TetX is a bacterial flavin-dependent enzyme that inactivates tetracyclines, and the sequence used here may represent only part of it. The site combines an exposed strand, a largely hydrophobic helical surface and lysine-bearing loops.

Target sequence: MNLLSDKNVAIIGGGPVGLTMAKLLQQNGIDVSVYERDNDREARIFGGTLDLHKGSGQEAMKKAGLLQTYYDLALPMGVNIADEKGNILSTKNVKPENRFDNPEINRNDLRAILLNSLENDTVIWDRKLVMLEPGKKKWTLTFENKPSETADLLFLPMAGCPR

Starting minibinder, 79 residues: MNTIKFMFLFPLDTDDDDEVFELDVEANEDNPEEKIKDLKKKVKKKEKKAKKKGKNKDLMDILEFIIELISPLLKMFLG

Predicted structure:
């Protein structure tokens, strides 16, 4: 019997790292809630773009069941260098055999892919965590001006910025 | 150079106290495979200790499950 079948996981932070963990947990039938301080999904996150490589980052997307969505949305990335009029000046070696090697995706687009893939109401917005208290079997999460919540396990991403 | 940092926090399922297990992960492009290897060793040692006590298999199941998720997570953001 899976220990987590009757437990819940709280994730503090709805950036790409937290949302990826949420997706992986949900795929395994685990109850998960993501508490995000932003007011709603329209908030922008810092970070620019990512390129995910086969054998590494694309493996994570594959495990999440999102590899095809990544290929479809991420722009493909054929790196077309264009002038200000939109004329294509060069294509950076995009060929059928390499177009999926490492397409680039904006972090906000990745966030949107992940958000769209989660069960409804997985992300609970407008939740700024101000205190964590361990209990005997559960954590108590205290949010600014919001009701407290409990969870069996916590995941706390502190994803770094490339800068 | 990218760095990813996160932690899992578990309240231990004991009646004695509010014991907490913390799994803290910090990795960068230079050491992602080494970090995963170290985490697997740490969990394996904990598994041996829990097996001798015979009563806290819940923690071991959680840790094994978590390690299977950490690897793709690190690969996404470091690779």
């Amino acid at each position: 019997m899976n220990l987590l079948s009757d437990k819940n996981v709280a994730i503090i932070g709805g950036g790409p790292v937290g949302l990826t963990m949420a997706k992986l947990l949900q795929q395994n039938g685990i109850d998960v809630s993501v508490y995000e301080r932003d007011n709603d999904r329209e908030a922008r996150i810092f970070g620019g773009t990512l390129d995910l490589h086969k054998g590494s980052g694309q493996e994570a997307m594959k495990k999440a069941g999102l590899l095809q969505t990544y290929y479809d949305l991420a722009l493909p990335m054929g790196v077309n260098i264009a002038d200000e009029k939109g004329n294509i000046l060069s294509t950076k070696n995009v060929k059928p055999e390499n177009r999926f090697d490492n397409p680039e995706i904006n972090r906000n687009d990745l966030r949107a892919i992940l958000l769209n893939s989660l069960e409804n109401d997985t992300v609970i917005w407008d939740r700024k965590l101000v205190m964590l208290e361990p209990g005997k079997k559960k954590w108590t999460l205290t949010f600014e001006n919001k009701p407290s919540e409990t969870a069996d396990l916590l995941f706390l991403p502190m994803a770094g910025c490339p800068r | 150079m990218n760095t990813i940092k996160f932690m899992f926090l578990f309240p231990l399922d004991t009646d004695d106290d509010d014991e907490v297990f913390e799994l803290d992960v910090e990795a960068n492009e230079d050491n992602p495979e080494e970090k995963i290897k170290d985490l697997k060793k740490k969990v394996k040692k904990k598994e041996k200790k829990a097996k001798k006590k015979g009563k806290n298999k819940d923690l071991m199941d959680i840790l094994e499950f978590i390690i299977e998720l950490i690897s793709p997570l690190l690969k996404m953001f470091l690779g």

The binder's first strand pairs with target Leu154 to Met158, while its second helix lies across target Val17, Thr20, Met21 and Leu24. Every structure and binding outcome here comes from computation rather than experiment. Each mutant is built on the best design so far, called the reference, and substitutions always refer to the binder.

## Mutant 1: Phe6Ile and Pro11Leu

In the binder's first strand, Phe6 rests on target Phe155, and Pro11 meets target Lys137, Lys138 and Trp139. Against the starting design, this pair likely loses heavily on binding and is dropped. Leu11 keeps the proline's partners, but Ile6 leaves Phe155 and only grazes the target. Lost aromatic packing is a plausible cause, though neither substitution is isolated.

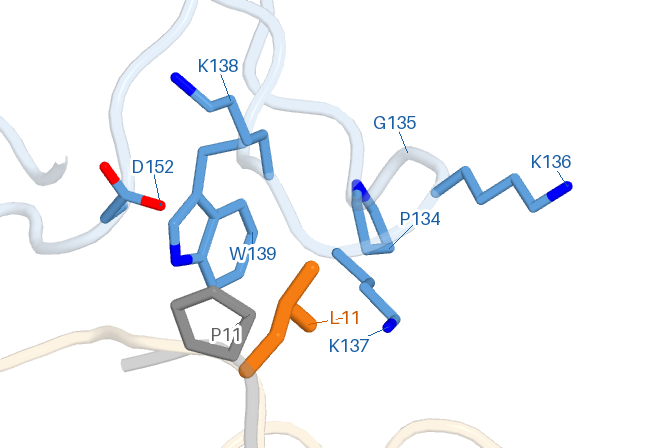
Pro11Leu is shown with the old side chain gray, the new one orange, and target residues including Lys137, Lys138 and Trp139 blue. Each close-up shows one of several predicted models, with close polar atoms joined by dashes; only those that persist from model to model count as bonds in the text.

## Mutant 2: Lys5Ala and Pro11Leu

Pro11Leu, facing target Lys137 to Trp139, now accompanies a change at strand residue Lys5, which touches target Met158 and shares a backbone hydrogen bond with it. As modelled, the pair appears to enhance binding, and it becomes the reference. Ala5 keeps the backbone bond, which needs no long side chain, and Leu11 additionally reaches target Pro134. Broader hydrophobic coverage may explain the gain, which also points to Phe6Ile as the likelier problem in mutant 1.

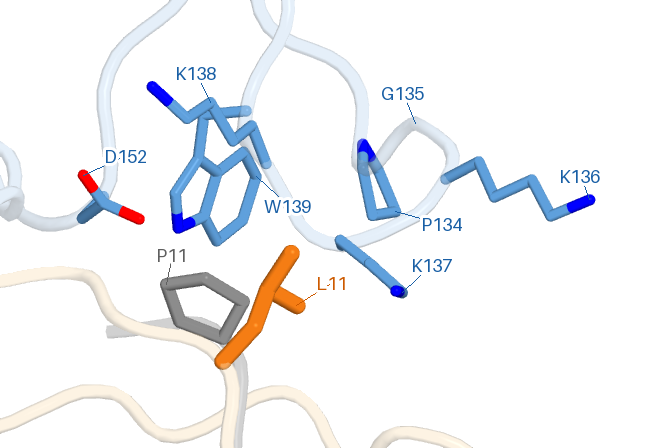
Pro11Leu is shown beside target Pro134, Lys137, Lys138 and Trp139.

## Mutant 3: Leu9Tyr and Ile62Phe

Strand residue Leu9 nestles among target Trp139, Leu154 and Leu156, while helix residue Ile62 touches target Lys7 and Ile30. With both enlarged to aromatics, predicted binding suffers greatly, and the reference stands. No reliable pose emerges, so crowding at either position is only a guess.

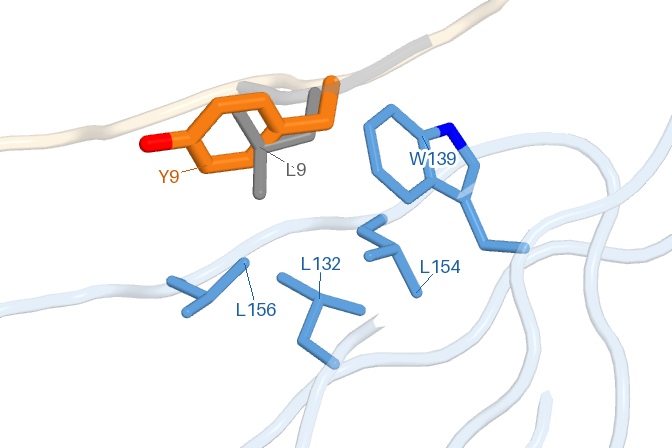
Leu9Tyr is shown with target Leu132, Trp139, Leu154 and Leu156.

## Mutant 4: Ala5Lys and Leu73Ile

Binder Ala5 bonds to the backbone of target Met158, and helix residue Leu73 lies against target Thr20 and Met21. Against the reference, these substitutions likely lose on binding and are set aside. Lys5 regains its packing against Met158, and Ile73 adds target Leu24. However, hydrogen bonds from binder Asp18 to target Lys137 and binder Asp58 to target Ser5 disappear, possibly outweighing the local gains.

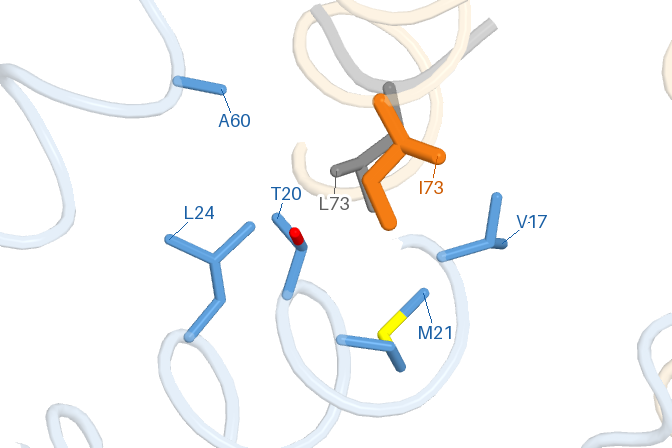
Leu73Ile is shown with target Val17, Thr20, Met21 and Leu24.

## Mutant 5: Ile4Asn and Met7Ser

On the binder's first strand, Ile4 brushes target Met158, while Met7 both packs against target Leu156 and pairs with its backbone. The modelled substitutions appear to impair binding and are not kept. Ser7 preserves both kinds of contact, and Asn4 remains peripheral. Small polar side chains probably bury less hydrophobic surface and support a strand less well.

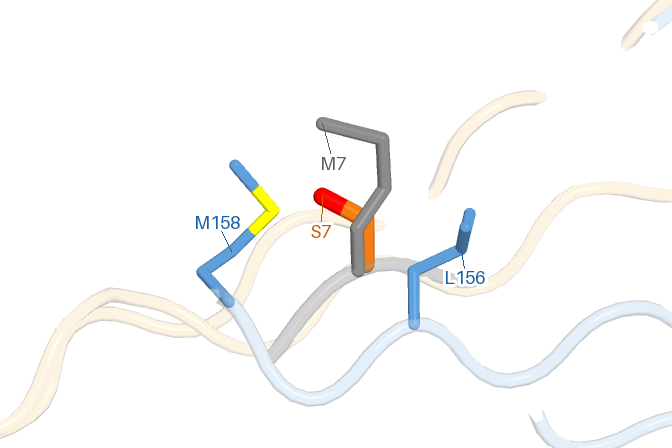
Met7Ser is shown beside target Leu156 and Met158.

## Mutant 6: Phe8Val and Leu11Met

Strand residue Phe8 contacts target Phe155, and binder Leu11 covers target Pro134 and Lys137 to Trp139. Here predicted binding suffers badly, leaving the reference unchanged. Both new residues keep those partners, so the direct contacts do not explain the loss. Valine may fill the space beside Phe155 less completely than a ring does.

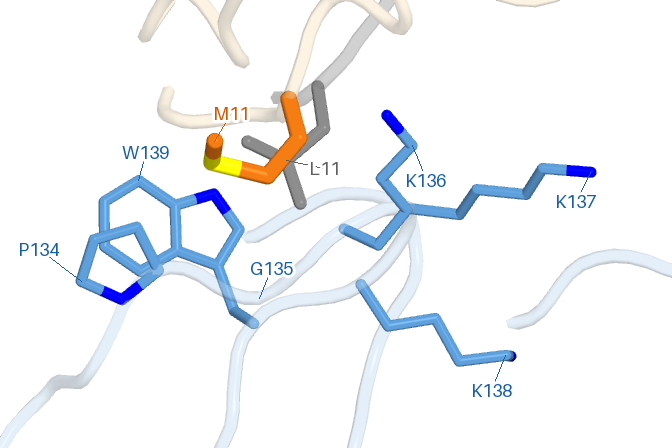
Leu11Met is shown with target Pro134, Lys137, Lys138 and Trp139.

## Mutant 7: Ile66Leu and Met76Thr

In the binder's second helix, Ile66 touches target Met21, Leu25 and Leu153, while Met76 reaches target Pro16, Val17, Thr20, Leu52 and Gly57. This mutant likely loses to the reference by a wide margin and is discarded. Its placement is too uncertain to read contacts from. Threonine lacks methionine's reach and may leave a pocket unfilled, though Ile66Leu could also contribute.

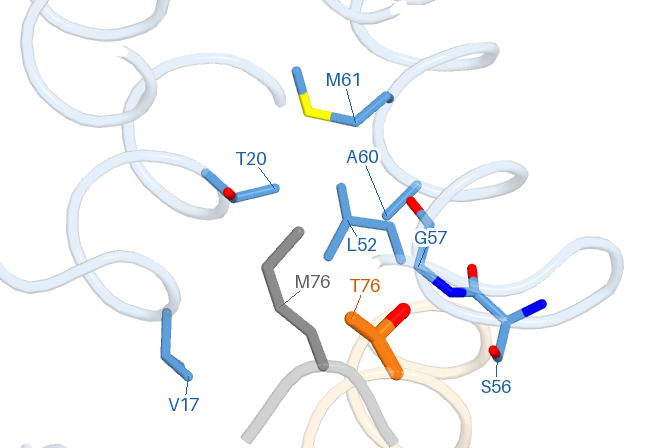
Met76Thr is shown among target Val17, Thr20, Leu52, Gly57 and Met61.

## Mutant 8: Leu11Tyr and Asp61Val

Binder Leu11 sits against target Pro134 and Lys137 to Trp139, whereas helix residue Asp61 hardly reaches target Leu3. In the model, the pair appears to impair binding severely, and the reference holds. The binder shifts, Tyr11 only skims target Trp139 and Asp152, and Val61 stays marginal. The rigid ring may be too bulky for the space that leucine occupies.

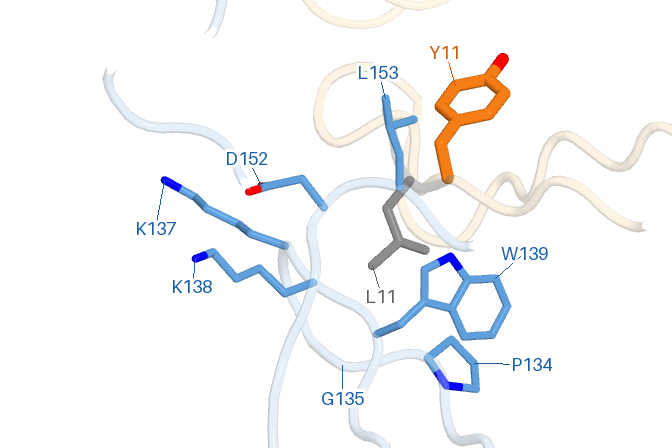
Leu11Tyr is shown with target Pro134, Lys137, Trp139 and Asp152.

## Mutant 9: Asp58Glu and Ile67Val

Helix residue Asp58 hydrogen-bonds to target Ser5 near the like-charged target Asp6, while binder Ile67 has no consistent target partner. Computed binding suffers, so neither substitution is retained. Glu58 trades the hydrogen bond for a salt bridge to target Lys7 but remains near Asp6. An exposed salt bridge may repay little, and shortening Ile67 could disturb the binder's own packing.

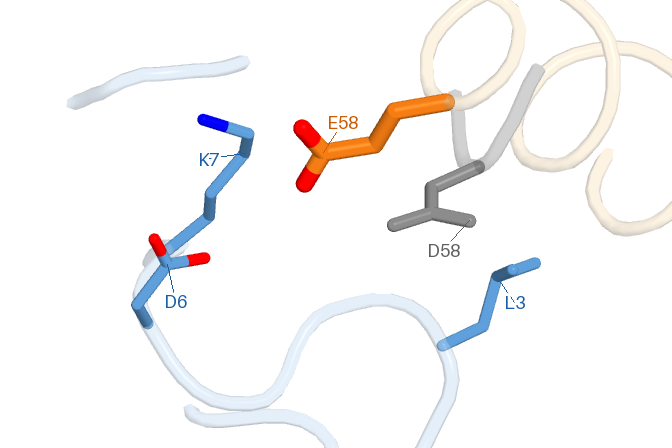
Asp58Glu is shown near target Leu3, Asp6 and Lys7, with the old binder laid onto the new pose.

## Mutant 10: Leu73Ile

Binder Leu73, which contacts target Thr20 and Met21, now changes alone. Against the reference, it likely loses on binding, and leucine stays. Ile73 touches only Met21 here, yet it keeps Thr20 in mutant 4, so that lost contact cannot explain both results. Isoleucine's branching next to the backbone probably suits this helical position less well.

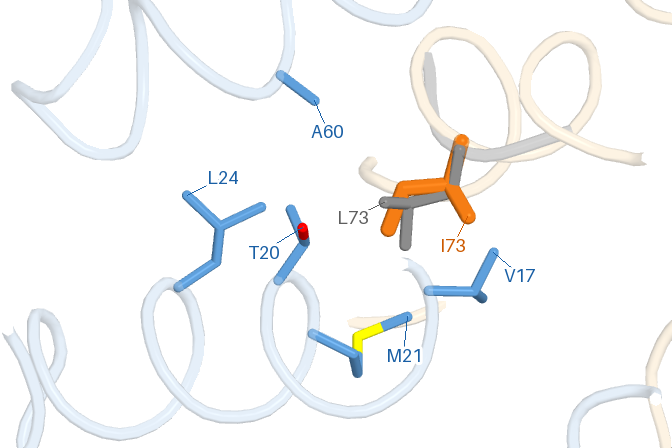
Leu73Ile is shown against target Thr20, Met21, Leu24 and Ala60.

## Mutant 11: Pro72Ile

Pro72 sits within the binder's second helix and touches target Ala60. Modelling isoleucine there appears to enhance binding, making this the new reference. Ile72 keeps Ala60 and adds target Leu24 and Lys63. The gain belongs to this substitution alone, and plausibly reflects both wider nonpolar packing and a backbone amide able to hydrogen-bond within the helix.

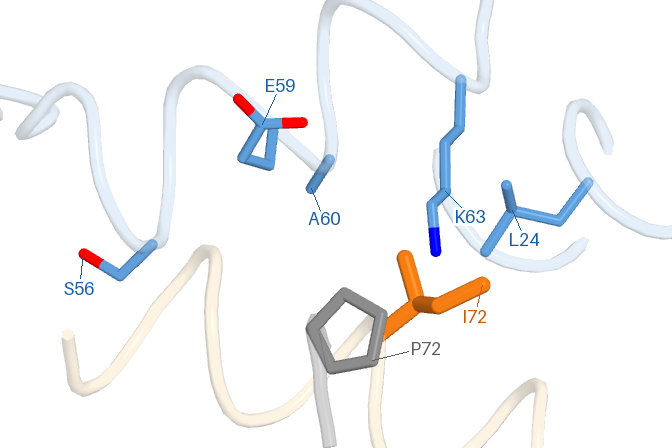
Pro72Ile is shown with target Leu24, Ala60 and Lys63.

## Mutant 12: Phe6Ile and Met7Thr

Binder Phe6 leans on target Phe155, and its neighbor Met7 covers target Leu156 and Met158. With these substitutions, predicted binding suffers, and both are dropped. Ile6 still reaches Phe155, while Thr7 keeps its backbone bond and packing with Leu156 but loses Met158. As in mutant 1, reduced side-chain bulk may loosen packing along the paired strands.

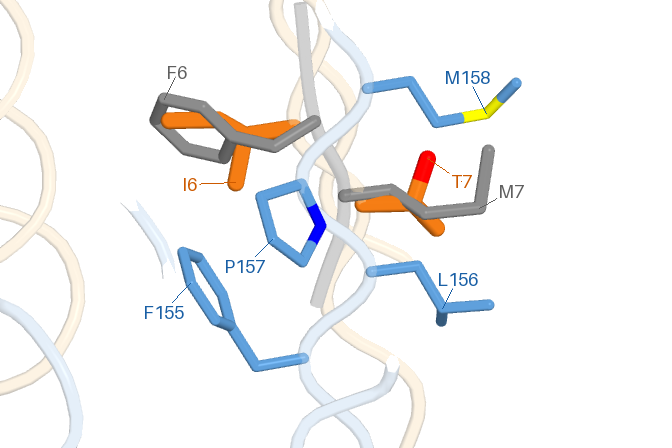
Phe6Ile and Met7Thr are shown along target Phe155, Leu156, Pro157 and Met158.

## Mutant 13: Phe10Ala and Phe65Leu

Strand residue Phe10 contacts target Leu153, and helix residue Phe65 contacts target Leu3, Asn28 and Ile30. The pair likely wins on binding and replaces the reference. Ala10 still touches Leu153, Leu65 keeps Asn28 and Ile30, and binder Leu11 and Asp18 regain contact with target Lys137. Removing bulk may let the binder settle better, although neither substitution can be credited separately.

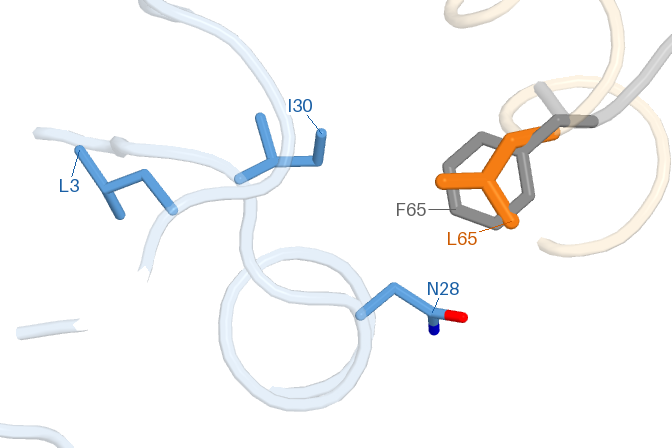
Phe65Leu is shown beside target Leu3, Asn28 and Ile30.

## Mutant 14: Leu59Ala and Leu63Glu

Both leucines project from the binder's second helix onto target Leu153, and Leu59 also meets target Lys7. As modelled, replacing them appears to impair binding sharply, so they stay. No dependable pose is available. Shrinking one leucine and introducing a charge at the other probably dismantles the hydrophobic cover over Leu153.

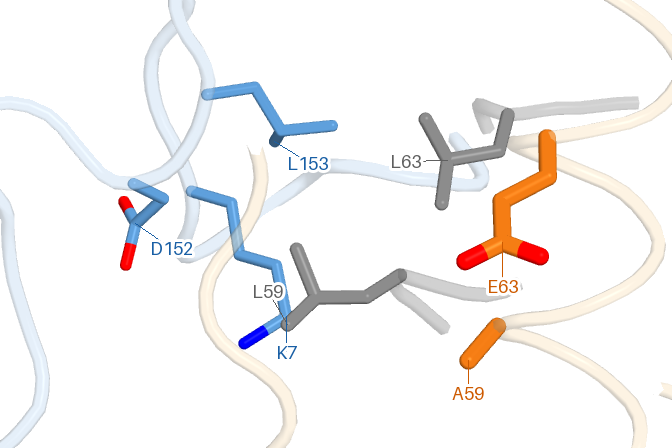
Leu59Ala and Leu63Glu are shown with target Lys7, Asp152 and Leu153.

## Mutant 15: Ile72Phe and Phe77Asn

On the same helix, Ile72 touches target Leu24, Ala60 and Lys63, and Phe77 covers target Pro16 and Val17. Binding is predicted to suffer, and the reference is retained. Phe72 leaves Leu24 and picks up target Ser56, Gly57 and Glu59, while Asn77 exchanges Pro16 for target Ala159. Weaker hydrophobic packing at either position could be responsible.

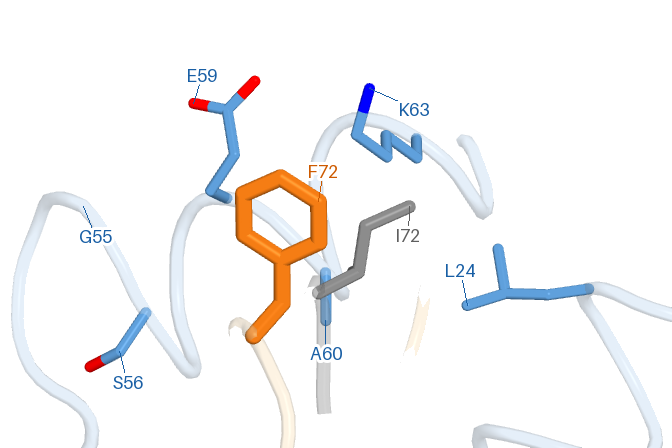
Ile72Phe is shown among target Leu24, Ser56, Glu59, Ala60 and Lys63.

## The final design and the target's preferences

The best design is mutant 13, carrying Lys5Ala, Phe10Ala, Pro11Leu, Phe65Leu and Pro72Ile. It is predicted to bind far better than the starting design, with a confidently modelled interface.

Final sequence: MNTIAFMFLALLDTDDDDEVFELDVEANEDNPEEKIKDLKKKVKKKEKKAKKKGKNKDLMDILELIIELISILLKMFLG

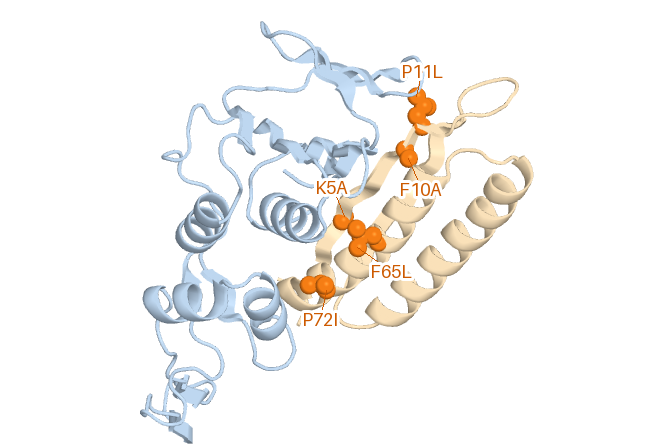
The final complex shows the target in pale blue and the binder in pale orange, with side chains that differ from the start as orange spheres.

The predictions favor a binder strand whose positions 5, 7 and 9 pair with the backbone of target Met158, Leu156 and Leu154. Alanine suffices at binder positions 5 and 10. The favored strand keeps aromatics at 6 and 8 against target Phe155, methionine at 7, and leucines at 9 and 11 around target Trp139.

On the binder helix, they favor aliphatic residues at 59, 62 and 63 over target Leu153, leucine at 65 and 73, and isoleucine rather than proline at 72. Binder Met76 and Phe77 supply long or aromatic hydrophobic side chains for the target's helical surface, where binder Leu69 also packs but is untested.

The predictions argue directly against isoleucine at binder position 73. More tentatively, because the evidence comes from paired substitutions, they discourage aromatics at 9, 11, 62 and 72, and smaller or polar replacements at 6, 7, 8, 59, 63, 76 and 77.